Client: The target is the flagellar protein FliT from Pseudomonadota: MSESSLLAELTLLETQLRDLSSAQSFEGLLSLLNAKHDFIHDLDVSIMNDDEKQAFISFSQTHYDVMLSIKAIREETLEELKGRSSAKKKVRQYKGVQNSAG

The starting nanobody, numbered sequentially like the target, is: QVQLVESGGGLVQAGGSLRLACIASGRTDSILEMAWFRQAPGKEREFVAAIIVFFGLTYYGESVKGRFTISRDNAKNTVYLQMNRLKPEDTAVYFCAAGRKLNLNGDDLGKFDFWGQGTQVTVSS

Computed backbone of the complex, before any changes:
């Protein structure tokens, strides 16, 4: 692996994403993506060679899948919290039912 | 299913500017790349510019590099093409395209799943 190669860095990043996703390490995924944010968003596609383009395409598809997984976990967590909050509201609303006409 | 609607075309003098817009509607959450293409009478469709939606990264065809800028407003699901220093050879129908997979080779039209109907740009001398 070349130390200065964009190809090597994209390949490593994709492997790290796959490994953390398989381990269901939500915190690990967020930590990695935050650490690599500037690297990803400062890429210049116009100067990539064919191998680098293929690595970027593969990484981008993996990144998209990871972001969908994170979104799904967040939605499940929010629904559980809403369920707990709804139960608390039902208890308070039940005790104050006679006031709901206002 | 995604619908793309272009606007902003028209007649402009050489050296002038136009701004095209492409509004995406429908199931846009799966779109990874959006692009502009153009087709002059009797010629093949030519790649103009693309934007990688999730990262905001852009790239351009050689004939427009430095004169055209592609950008996106995520809140409105709208992609723009700012065209500056227009030349008569920029006269064409401009098409918006969207793909559910990345395609960093603008010559591969088959990787774009959705196309608009196009907007005419005419640059007079």
């Amino acid at each position: 692996m070349s130390e200065s190669s964009l190809l090597a860095e994209l390949t490593l990043l994709e492997t790290q994403l796959r490994d953390l996703s398989s381990a269901q390490s939500f915190e690990g995924l967020l930590s990695l993506l935050n650490a690599k944010h500037d690297f990803i968003h400062d890429l210049d596609v116009s100067i990539m060679n064919d191998d680098e383009k293929q690595a970027f395409i593969s990484f981008s598809q993996t990144h998209y899948d990871v972001m969908l997984s994170i979104k799904a976990i967040r939605e499940e967590t929010l629904e559980e919290l809403k369920g707990r909050s709804s139960a608390k509201k039902k208890v308070r609303q039940y005790k104050g039912v006679q006031n709901s006409a206002g | 299913q995604v619908q793309l609607v272009e606007s902003g075309g028209g007649l402009v003098q050489a050296g002038g500017s136009l701004r095209l817009a492409c509004i995406a509607s429908g199931r846009t959450d799966s779109i990874l790349e959006m692009a502009w293409f153009r087709q002059a009478p009797g010629k093949e469709r030519e790649f103009v510019a693309a934007i990688i939606v999730f990262f905001g990264l852009t790239y351009y065809g050689e004939s427009v590099k430095g004169r055209f800028t592609i950008s996106r407003d995520n809140a409105k699901n709208t992609v723009y093409l700012q065209m500056n220093r227009l030349k008569p050879e920029d006269t064409a129908v401009y098409f918006c395209a969207a793909g559910r997979k990345l395609n960093l080779n603008g010559d591969d039209l088959g990787k774009f799943d959705f196309w608009g109907q196009g907007t005419q740009v005419t640059v007079s001398s």

Consultant: All structures and binding outcomes here are computational predictions, and none has been measured.

Client: How does the nanobody mutation D29S fare in the first round?

Consultant: D29S scores below the starting design, which remains the baseline. D29, in CDR1, only grazes the target's Y64, yet with serine the nanobody cannot be placed reliably. So faint a contact doesn't explain the drop.

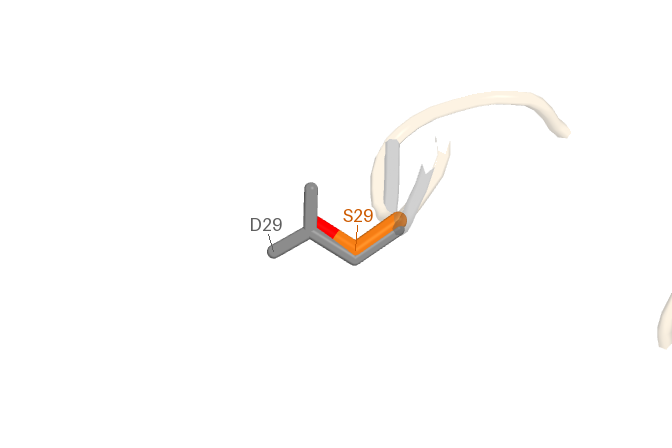
D29S is shown with the old side chain gray and the new one orange, with no target residue, otherwise blue, close enough to draw. Throughout, dashed lines are the polar contacts of just the one model drawn; the text counts only contacts that most of the models share.

Client: What about F54M, in CDR2?

Consultant: F54M scores above the baseline and is kept. Phenylalanine lies against the target's H63 and M67, while methionine keeps H63 and trades M67 for S60 and Y64. A flexible hydrophobic chain may follow this helix better than a rigid ring.

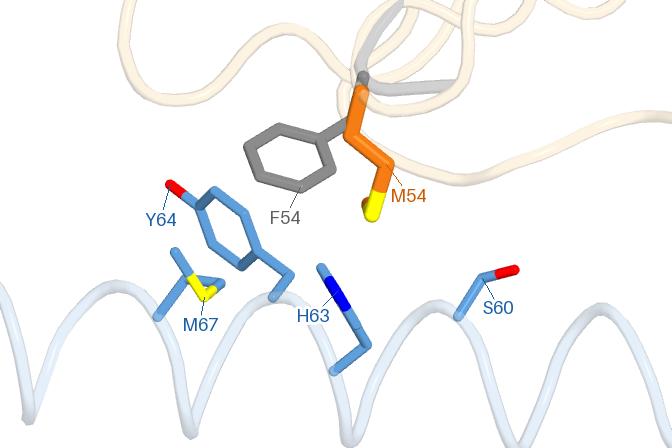
F54M is shown with target residues S60, H63, Y64 and M67.

Client: And S30V?

Consultant: S30V scores about level with the baseline, so serine stays. It brushes the target's Y64, and valine makes no lasting contact, suggesting that this CDR1 position contributes little.

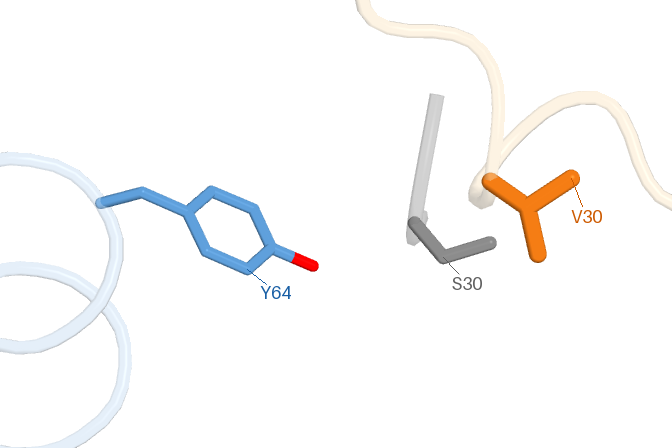
S30V appears beside the target's Y64.

Client: What does F55Y do?

Consultant: F55Y scores above the baseline and joins M54. Both rings nestle among the target's I40, H41, F56, F59, S60 and H63, but tyrosine also hydrogen-bonds to H63. Its hydroxyl probably adds a polar link while preserving the aromatic fit.

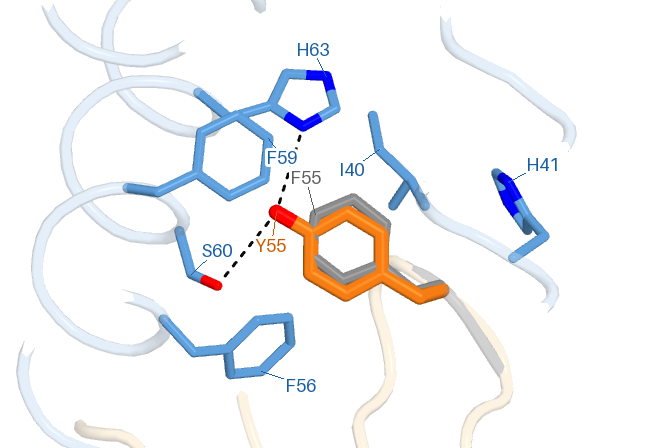
F55Y is shown among target residues I40, H41, F56, F59, S60 and H63.

Client: Suppose Y55F is combined with L102M?

Consultant: That pair scores below the baseline and is dropped. Position 55 loses its hydrogen bond to the target's H63 and its contact with S60. In CDR3, M102 keeps the target's F56 but exchanges I57 for S60, and the nanobody's L57 gains the target's V45. The lost bond fits the previous round, though methionine may share the blame.

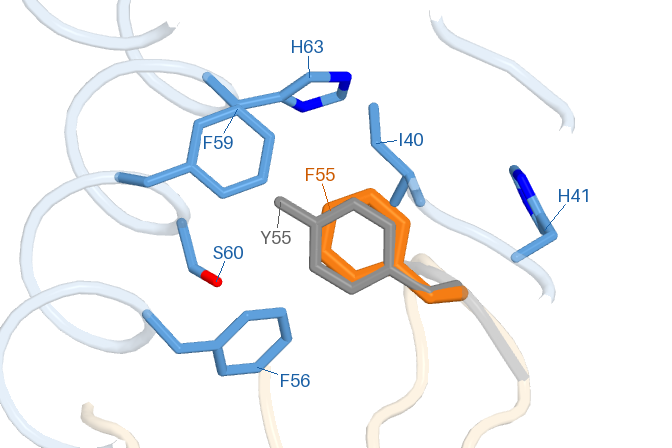
Y55F is shown with target residues I40, H41, F56, F59, S60 and H63.

Client: How about D29T with Y59R?

Consultant: Together they score far below the baseline. D29 by now has a backbone hydrogen bond to the target's Y64, which threonine retains. The nanobody's Y59 rests on the target's V45, whereas arginine finds no stable partner. The target's K53 also loses a backbone hydrogen bond with the nanobody's L104 and gains a hydrogen bond with N105. Lost packing at V45 is a plausible cause, but this round doesn't separate the mutations.

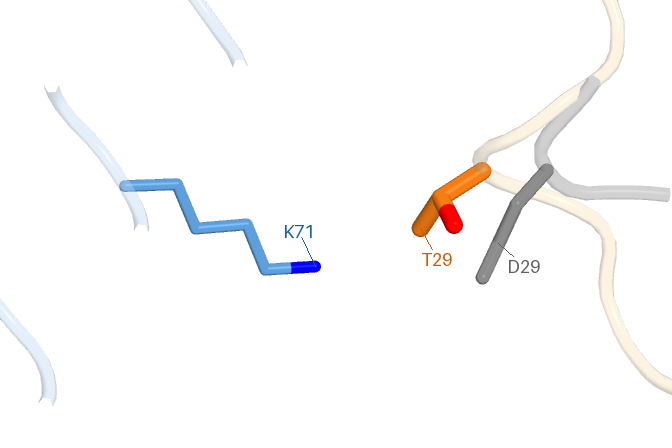
D29T appears with the target's K71.

Client: What happens with I52V?

Consultant: I52V roughly ties the baseline and isn't adopted. Either side chain reaches the target's F56 from CDR2, and the nanobody's L57 picks up the target's V45. Isoleucine's extra carbon seems dispensable.

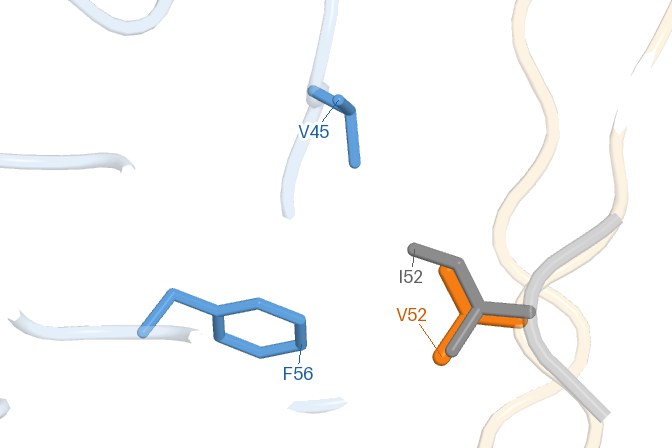
I52V is shown with the target's V45 and F56.

Client: And D29V?

Consultant: D29V scores far below the baseline. The backbone hydrogen bond to the target's Y64 gives way to a glancing contact, and the nanobody shifts. Its Y59 leaves the target's V45, and its L104 loses the backbone bond to the target's K53. Aspartate may help set the shape of CDR1, with effects across the interface.

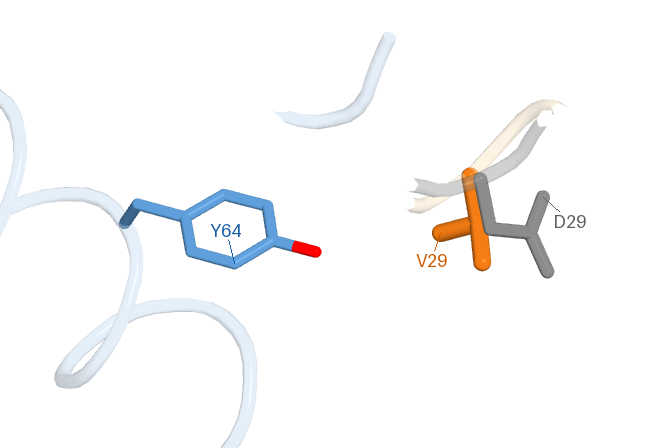
D29V appears beside the target's Y64.

Client: Where does Y55R land?

Consultant: Y55R lands far below the baseline. Tyrosine fills a largely hydrophobic site and bonds to the target's H63, while arginine yields no dependable binding arrangement. Burying a charge where the ring sits is probably costly.

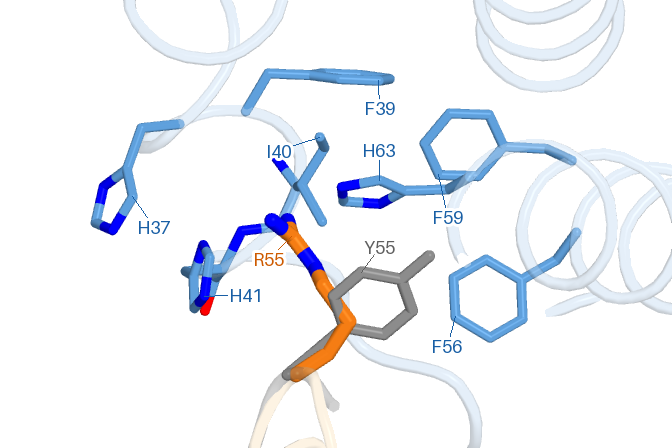
Y55R is overlaid on the earlier pose, with target residues including I40, H41, F56, F59 and H63.

Client: What about D29I together with M54I?

Consultant: This combination scores far below the baseline. D29 bonds to the target's Y64 and M54 lies against the target's H63 and Y64, but the variant's placement is too uncertain to assign contacts. Branched isoleucine might suit either position poorly, and D29V suggests that position 29 could be enough.

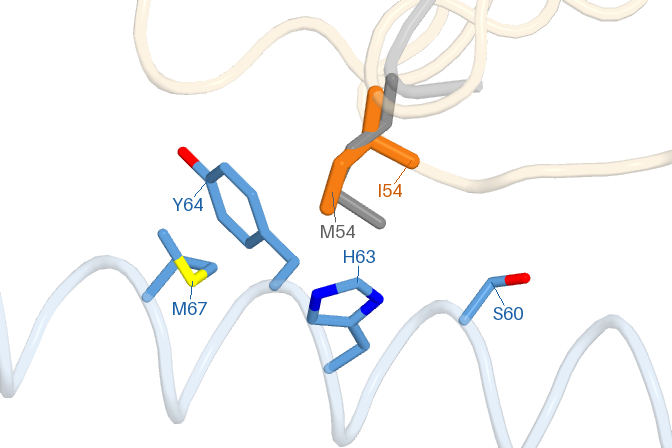
M54I is shown with target residues S60, H63, Y64 and M67.

Client: And Y55L with L102W?

Consultant: They score far below the baseline, and no trustworthy pose emerges. Leucine lacks the ring and hydroxyl that Y55 presents to the target, while tryptophan may crowd the spot where L102 meets the target's F56 and I57. Either could be responsible.

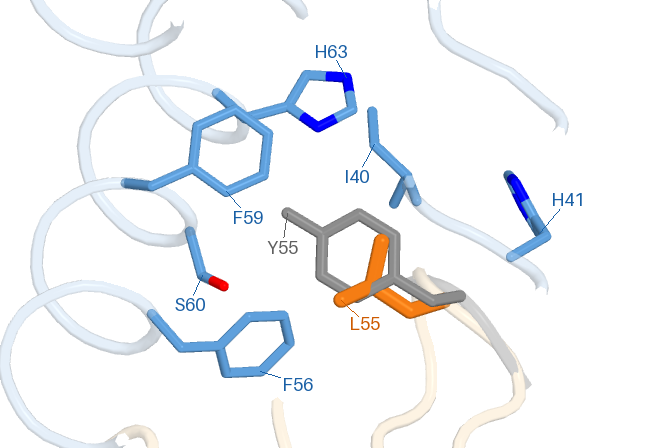
Y55L is overlaid on the earlier pose, among target residues I40, H41, F56, F59, S60 and H63.

Client: How does L57I compare?

Consultant: L57I scores on a par with the baseline, so leucine remains. Leucine touches the target's H41, L43 and F56, and isoleucine touches V45 and F56. This mostly hydrophobic patch appears to accept either shape.

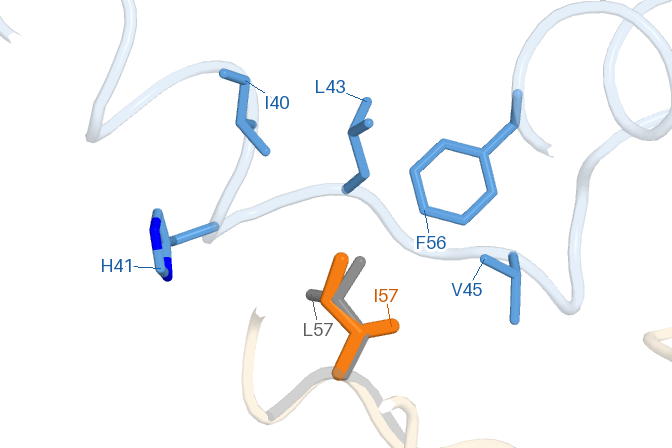
L57I is shown with target residues I40, H41, L43, V45 and F56.

Client: What about the same exchange in CDR3, L102I?

Consultant: L102I leaves the score about unchanged and isn't carried forward. Leucine sits against the target's F56 and I57, whereas isoleucine only skims those and S60. The nanobody's L104 also loses its backbone bond to the target's K53. The contacts don't explain why this looser fit is tolerated.

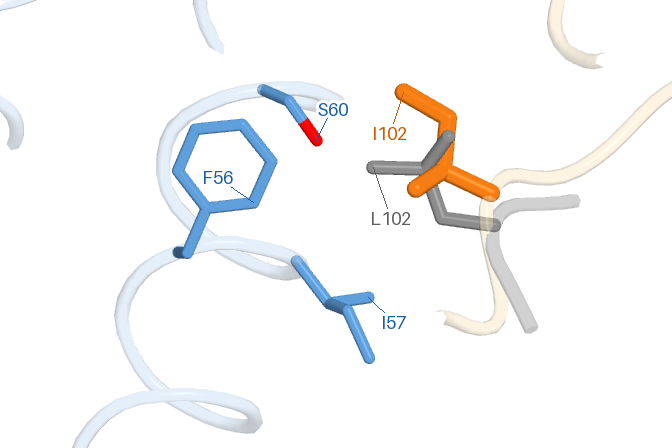
L102I appears with the target's F56, I57 and S60.

Client: What comes of L32K with L109T?

Consultant: The pair scores above the baseline, and both are kept. In CDR1, lysine preserves leucine's contact with the target's Y64 and adds a hydrogen bond to Q61, as suits a long carbon chain with a polar tip. The nanobody's L57 gains the target's V45, while its D29 loses the backbone bond to Y64. Position 109 has no persistent target contact either way, so L32K is the likelier contributor, but neither mutation is tested alone.

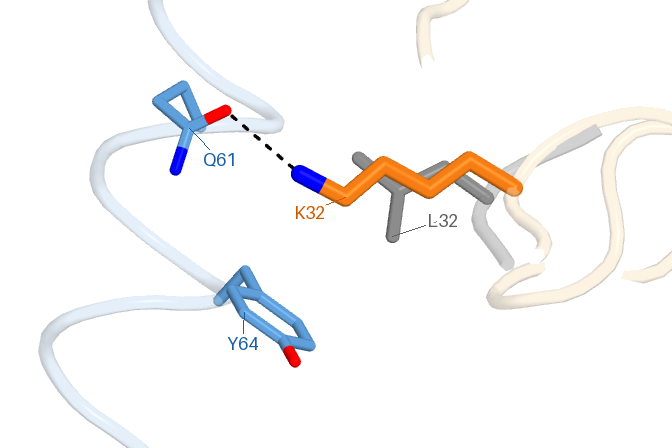
L32K is shown with the target's Q61 and Y64.

Client: How do L57W and N103S do together?

Consultant: They score far below the new baseline. L57 lies against the target's H41, L43, V45 and F56, and N103 just grazes the target's I57, but the variant has no reliable placement. Tryptophan may be too bulky for that patch, although an effect of serine on CDR3 can't be excluded.

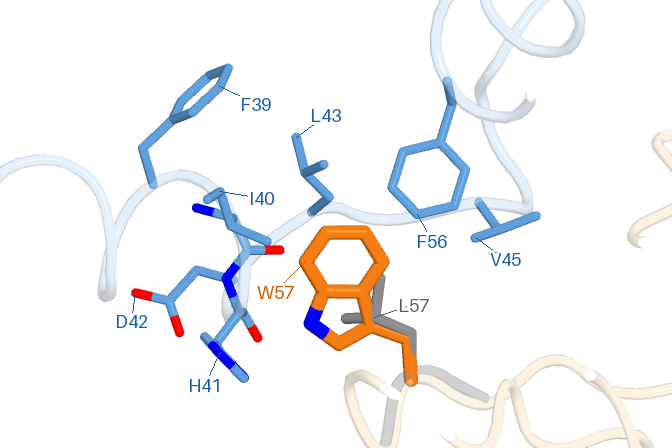
L57W is overlaid on the earlier pose, with target residues including H41, L43, V45 and F56.

Client: And Y59R by itself?

Consultant: Y59R scores below the baseline, so tyrosine stays. Its ring covers the target's V45, while arginine holds no steady contact, probably because a charged group is a poor match for valine. This supports a role for Y59R in the earlier drop with D29T, though the baseline differs.

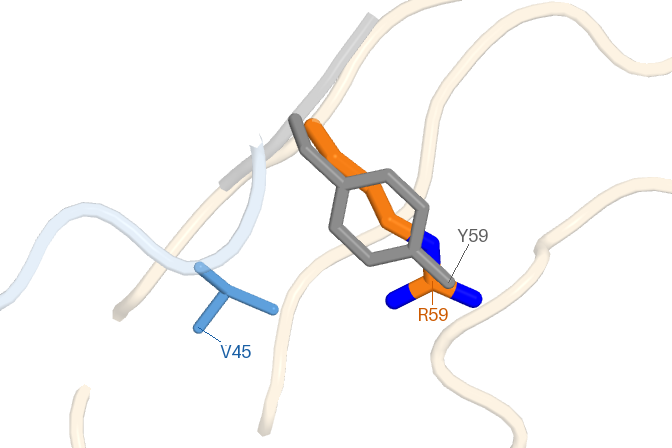
Y59R appears beside the target's V45.

Client: Which design is best overall?

Consultant: The one carrying L32K, F54M, F55Y and L109T scores far above the start, with moderate confidence in its predicted interface: QVQLVESGGGLVQAGGSLRLACIASGRTDSIKEMAWFRQAPGKEREFVAAIIVMYGLTYYGESVKGRFTISRDNAKNTVYLQMNRLKPEDTAVYFCAAGRKLNLNGDDTGKFDFWGQGTQVTVSS

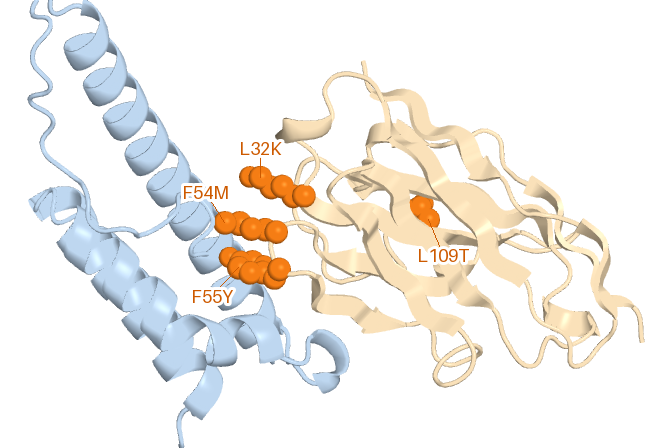
The whole final complex is shown with the target pale blue, the nanobody pale orange and the side chains that differ from the start as orange spheres.

Client: So what does this target want from a binder?

Consultant: The predictions favor a hydrophobic core around the target's F56, supplemented by hydrogen bonds. On the nanobody, that means tyrosine at 55, bonding to the target's H63, and flexible methionine at 54, against the target's H63 and Y64. Medium aliphatic side chains at 52, 57, 102 and 104 surround F56, with L104 also making a backbone bond to the target's K53. Tyrosine at 59 covers the target's V45, and lysine at 32, favored alongside T109, reaches the target's Q61 and Y64.

They also favor keeping aspartate at 29, despite its sparse contacts, and avoiding arginine at 55 or 59. Tryptophan at 57 or 102, isoleucine at 54 and leucine at 55 look unfavorable too, though that evidence comes only from paired mutations.